Q: The target is a DUF4097 family beta strand repeat-containing protein from Streptococcus suis.

Target sequence: ILSVQTYDGETVLLYNPVSEDGSYQAFDYQLVQDSLYLTSKSSPNHLYFSNNQASSAILKIPKKLLPLTNLNLNTRDSSLTMVDVQVSEQLALKATDTSLTMSDLQSPLASLQLEDTTLSISGGQSRDLTLKASDSIINLTSLYLSHASIELEDCVWKLNEFALENSLNCKAEDTILTFKPTTDISIDIT

Starting minibinder: MILELAEKYFKKLPNGRVPRLKGNFVPVSLKGNIYLKLFDENEEDKKIVKELIEEFRERIRRKRR

Co-folded model of the target and the binder:
Amino acid sequence: ILSVQTYDGETVLLYNPVSEDGSYQAFDYQLVQDSLYLTSKSSPNHLYFSNNQASSAILKIPKKLLPLTNLNLNTRDSSLTMVDVQVSEQLALKATDTSLTMSDLQSPLASLQLEDTTLSISGGQSRDLTLKASDSIINLTSLYLSHASIELEDCVWKLNEFALENSLNCKAEDTILTFKPTTDISIDIT
Amino acid sequence: MILELAEKYFKKLPNGRVPRLKGNFVPVSLKGNIYLKLFDENEEDKKIVKELIEEFRERIRRKRR
């Protein structure tokens, strides 16, 4: 599991809290100005397939770097949690065979692409949400949205306690969806 | 089983479009058709929707084999 947290420090830190030297990391990051790019490592060998190594990492983001301009996540065969990360332009997530739990996320643009993934988001807001998923379980709650474009295949989708200022468009196949809005909504499902 | 539950307990939409809704709702997309249940919080609706959700979750799990 990778845990993404904020703290009152000066630099981005990535370390293994249970390793003697903190040196093993199943994830890699790159900070370009105020944009953070986080990628799970893949290996032609089995280095990144060890469950012991993939389940132990902490990424700490200095609160002074928030909001990030962009946040880009590319994950495979991993588990990730994230709390209280604000983004001023775009959140982009691409996940495969991953379990993601996020709370209190804010980003004007959010683009999510999921395959064989379980995603849970609680709390946050986005002006434009684009989500494309297959073979995935998606649980979203307590969100403020304006426009949403959703494409699902072989999914279980839940969107609870949400407000929608404009519209949601959804294309779905072999999928069950649950919507529990807090306002009257305009939605198009095909 | 999934199609049987949708045909029995949901309303099949003639054009597959759901333009504007008030309150809670559960659409199910199967084989190019949209089935809709307006969710009024009674125990029968909760049981039916829970059963369908578990069937879809099981369908996803089987693809991992």

A: All structures and outcomes here are computed predictions, untested by experiment.

Q: Is the binder's R20Y, K22R variant a weaker or stronger partner for the target?

A: Neither, by prediction. Y20 rests against target D184, I185 and S186, which arginine only grazed, and R22 adds a salt bridge to D184. These contacts bring no evident benefit, so the starting design remains the template, the best design so far.

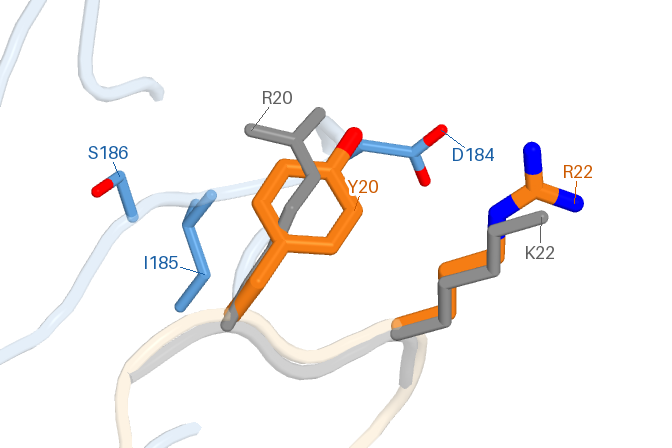
R20Y and K22R beside target D184, I185 and S186, with old side chains gray, new ones orange and target residues blue. The close-ups each come from a single predicted structure, whose polar contacts are dashed; only those that persist from model to model count as bonds in the text.

Q: Would R17K, L21Y and F56Y be a gain or a loss for binding?

A: A predicted loss. In the binder's first strand, K17 pairs with target D188 and Y21 forms a backbone hydrogen bond with I185. On its second helix, Y56 keeps phenylalanine's contacts with target D174, T175 and I176. The added hydroxyl may be unwelcome, but the contacts don't explain the loss.

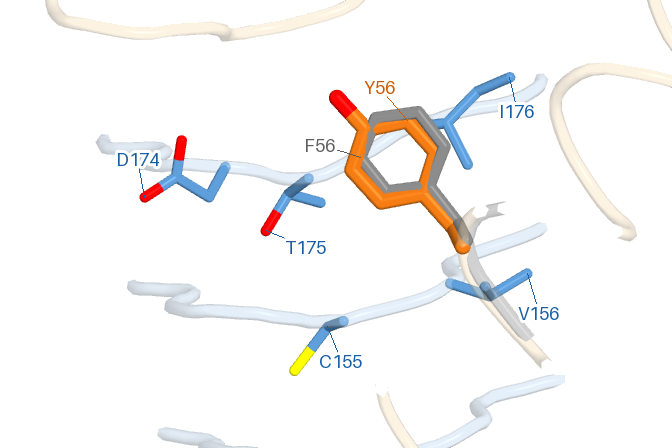
F56Y beside target D174, T175 and I176.

Q: How does the K22Y, F56Y variant compare with the template in affinity?

A: It is predicted to fall far short. The complex cannot be modelled reliably, so the new contacts are unknown. F56Y recurs, though losing the loop lysine beside target D184 could also matter.

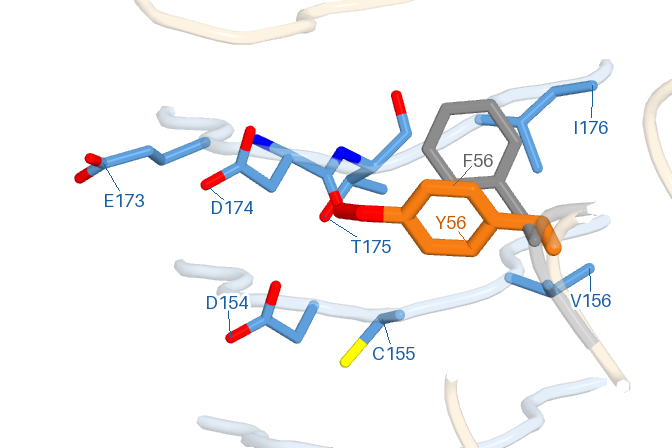
F56Y amid target C155, V156 and E173 to I176.

Q: Would P19N with F56L be expected to raise or lower binding?

A: Lower it sharply, most likely. Binder position 19 still only brushes the target. L56 keeps target T175 and I176 but trades D174 for V156, so this surface may prefer a flat ring to a branched chain.

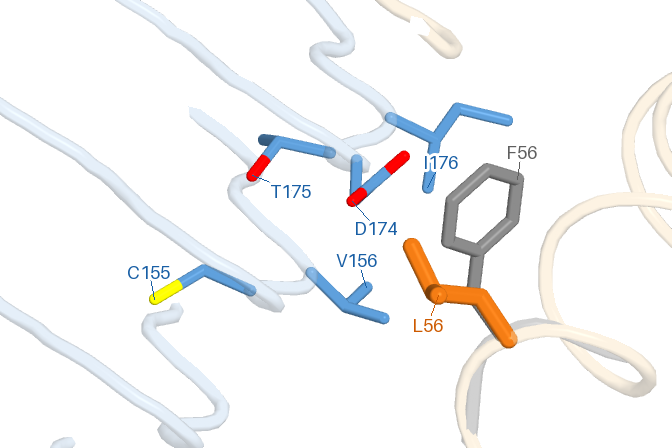
F56L near target V156 and D174 to I176.

Q: What's the likely effect of V18T, P19V and F56D?

A: A large predicted loss, with no dependable structure. Binder positions 18 and 19 had little contact to lose, whereas D56 would put a negative charge beside target D174 and hydrophobic I176, a plausible cause.

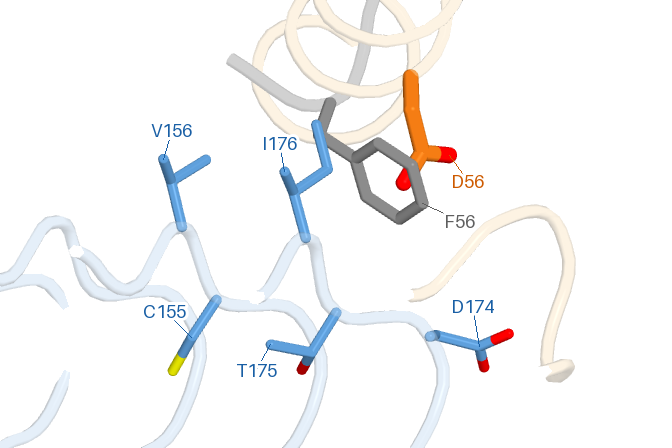
F56D beside target D174, T175 and I176.

Q: Is binding increased, decreased or unchanged with L21V and P27L?

A: Increased, by prediction, and this becomes the template. V21 gains a backbone hydrogen bond to target I185, as does binder G16 to target I189. In the second strand, L27 keeps proline's backbone bond to target L177 and its contacts with L177, F179 and I189. Better strand pairing may be responsible, though neither substitution is tested alone.

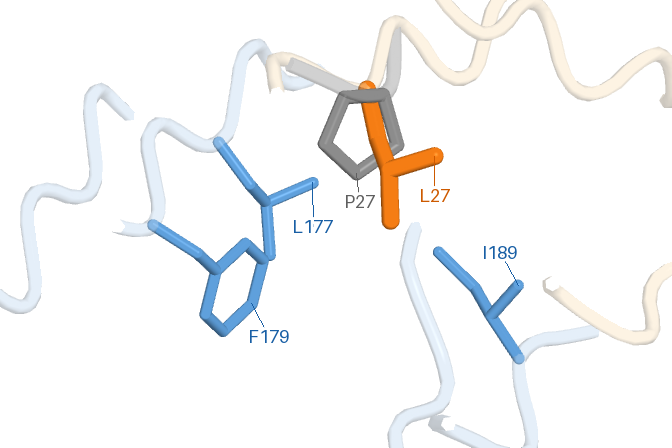
P27L against target L177, F179 and I189.

Q: Is the V18N, I60M variant a weaker or stronger partner?

A: Weaker, the predictions suggest. N18 loses valine's backbone bond to target I187, and neighboring links to D188 and I189 disappear. On the helix, M60 leaves target D154 and reaches S136, I137 and V156. Its wider reach may not repay the looser strand.

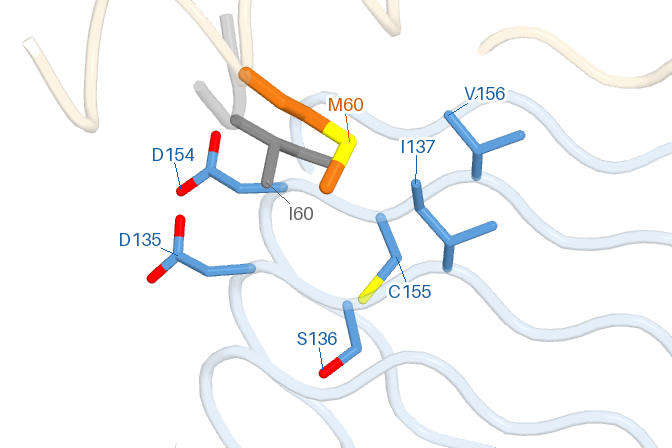
I60M among target D135 to I137 and D154 to V156.

Q: Would R57Q with I60Y be a gain or a loss?

A: A computed loss. Q57 largely gives up arginine's contact with target I137. Y60 reaches that residue but abandons target D154 and C155, suggesting that the bulky ring fits less well than isoleucine.

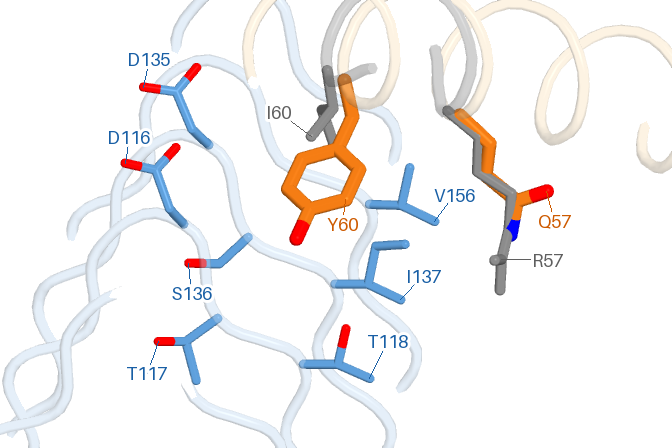
I60Y and R57Q near target D135, S136, I137 and V156.

Q: How does the S29N, R57W variant compare with the template?

A: It falls short in predicted affinity. N29 keeps serine's hydrogen bonds and adds contact with target E173, while W57 touches target V156 as well as I137. However, the binder's backbone bonds to target I187 and I189 vanish, which may outweigh those additions.

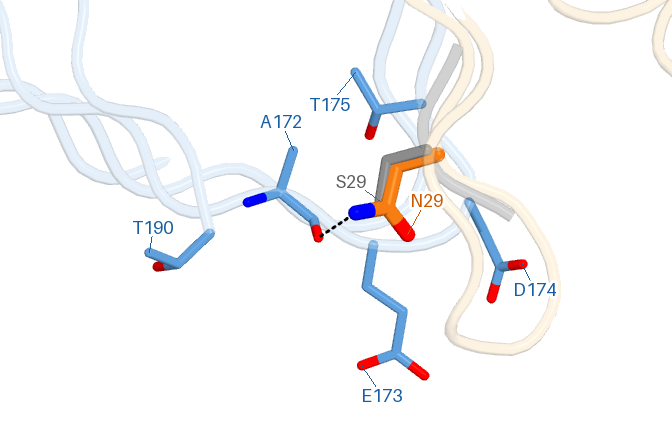
S29N beside target A172 to T175.

Q: Would V21I with S29K be expected to raise or lower binding?

A: Neither; it is expected to stay about level, so the template stands. K29 adds a salt bridge to target E173, but binder positions 21 and 18 lose backbone bonds to target I185 and I187. The changes may cancel.

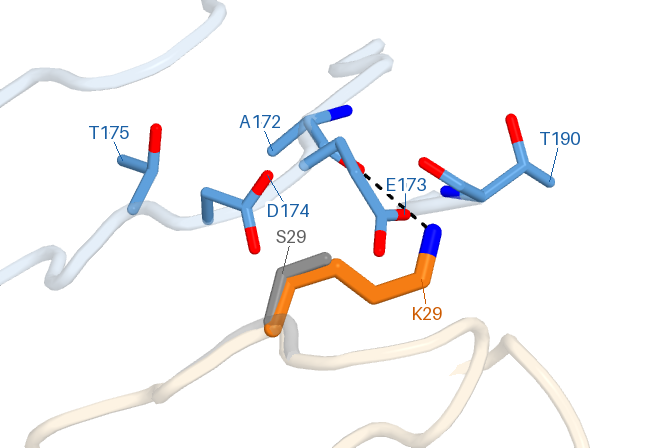
S29K near target A172 to T175 and T190.

Q: What's the likely effect of K22H, N24G and L27Y?

A: A large loss in modelled binding. H22 hydrogen-bonds to target D184, but G24 keeps little contact with target K180, and Y27 loses target F179. A floppier loop or a large polar ring at a hydrophobic site could be responsible.

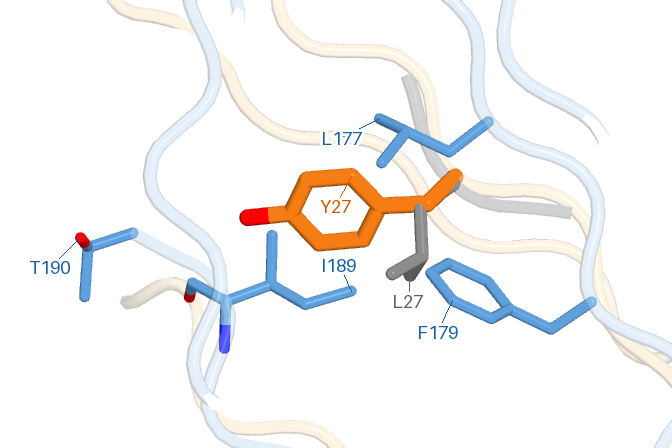
L27Y beside target L177, F179 and I189.

Q: Classify binding with K12R, P19L and L30F as increased, decreased or unchanged.

A: Increased, as computed, and all three join the template. Unlike proline, L19 has a backbone NH to offer; it hydrogen-bonds to target I187, taking over from binder V18, and lies against target I187 and I189. F30 settles onto target D174, while position 12 still makes no lasting contact. This step cannot apportion the credit.

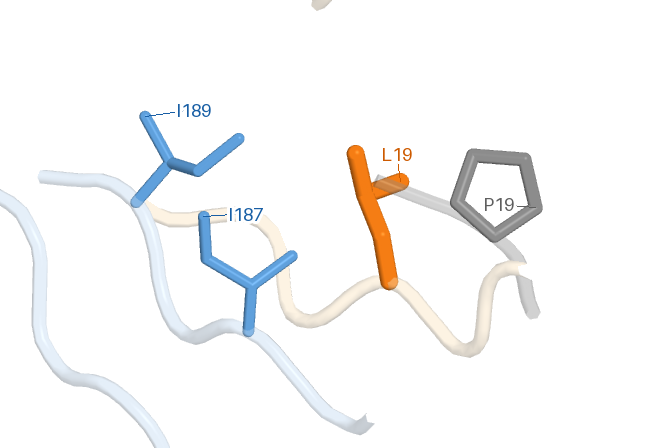
P19L beside target I187 and I189.

Q: Is the I60E, K63N, R64Q variant a weaker or stronger partner?

A: Weaker, by prediction. E60 sits near the like charge of target D116, N63 loses lysine's salt bridges to target D135 and D154, and Q64 scarcely reaches the surface. Making the helix end more negative probably suits this acidic patch poorly.

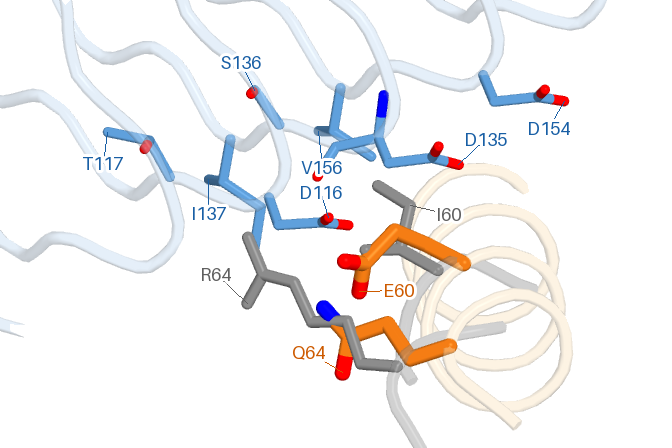
I60E and R64Q near target D116, D135 and D154.

Q: Would G16P with R17Y be a gain or a loss?

A: A predicted gain, and both carry forward. P16 exchanges glycine's backbone bond to target I189 for contact with T190, while Y17 keeps arginine's backbone bond to I189. Binder N15, V21 and R57 gain contacts as V18, L19 and F30 lose some. Proline may steady the loop, and tyrosine generally suits strands.

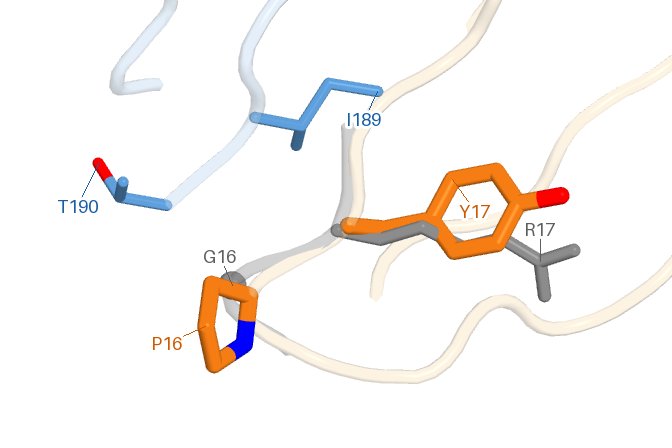
R17Y and G16P beside target I189 and T190.

Q: How does the F25Y, F56N variant compare with the template?

A: Its predicted affinity falls far short, and no trustworthy bound arrangement emerges. In the template, F25 lies against target F179, I185 and I187, and F56 covers target I176. Added polarity at either hydrophobic site could be costly.

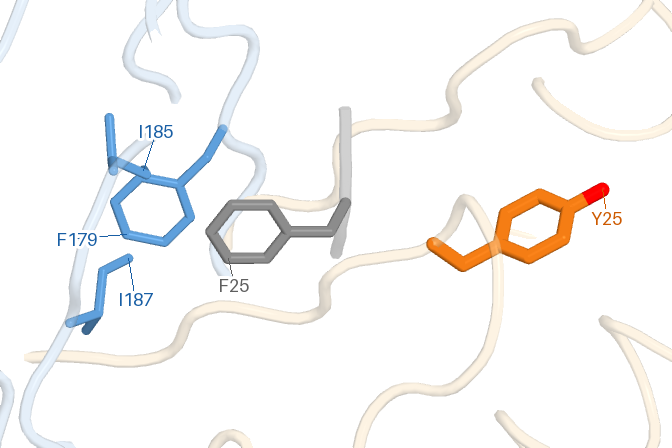
F25Y, laid onto the earlier design's pose, near target F179, I185 and I187.

Q: Would I53Q with R64M be expected to raise or lower binding?

A: Neither, by prediction, so the template stays. Q53 still touches target I176 and adds a hydrogen bond to T178, while M64 loses arginine's bonds to the target backbone at T117 and D135. These may offset each other, or both may matter little.

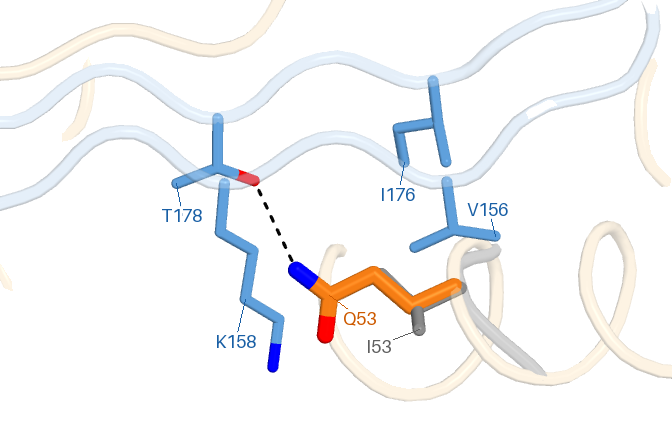
I53Q near target I176 and T178.

Q: What's the likely effect of L27F with I53K?

A: A large predicted loss, which the contacts don't readily explain. F27 keeps leucine's partners, target L177 and I189, and K53 adds the same bond to target T178 that glutamine did. Since L27Y also fared badly, the ring is a suspect, but so is lysine's charge.

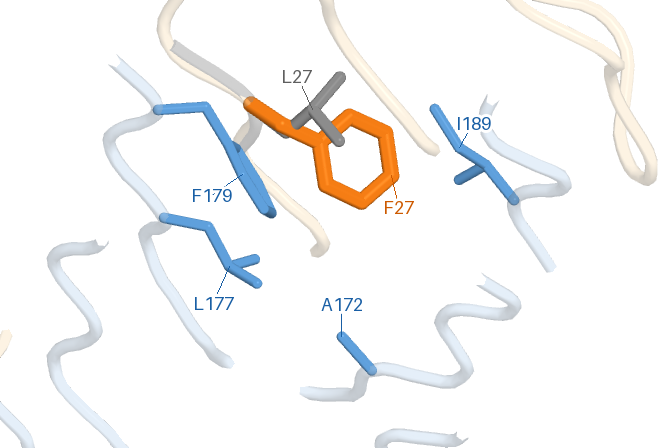
L27F beside target L177, F179 and I189.

Q: Which design is best overall?

A: The one carrying K12R, G16P, R17Y, P19L, L21V, P27L and L30F, predicted to bind far better than the start: MILELAEKYFKRLPNPYVLRVKGNFVLVSFKGNIYLKLFDENEEDKKIVKELIEEFRERIRRKRR

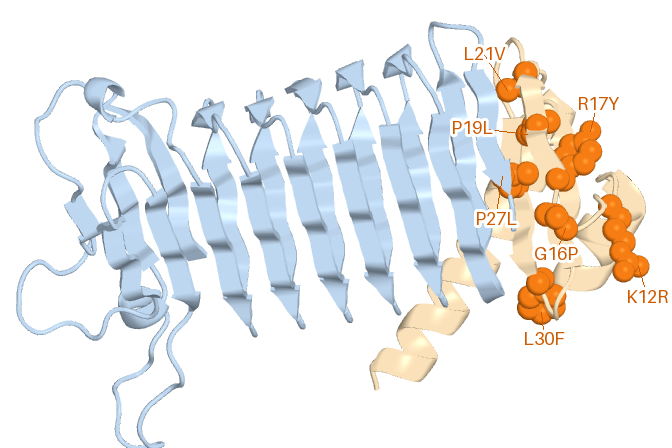
The final complex, with the target pale blue, the binder pale orange and side chains that differ from the start as orange spheres.

Q: What does this target want from a binder?

A: Every step combines substitutions, so individual preferences are inferences. The predictions favor backbone pairing with two target strands: binder Y17, L19 and V21 with target I189, I187 and I185, and binder F25, L27 and S29 with target F179, L177 and D174/T175.

They favor hydrophobic side chains of particular shapes on the binder: phenylalanine at 25 and 56, leucine at 19 and 27, valine at 21 and isoleucine at 60. Positive charges at binder R59 and K63 complement target D135, D154 and D174.

They disfavor variants that replace the binder's F56 or I60, put an aromatic ring at 27, make the helix end more negative, or give up backbone pairing for extra side-chain contact without enough compensation.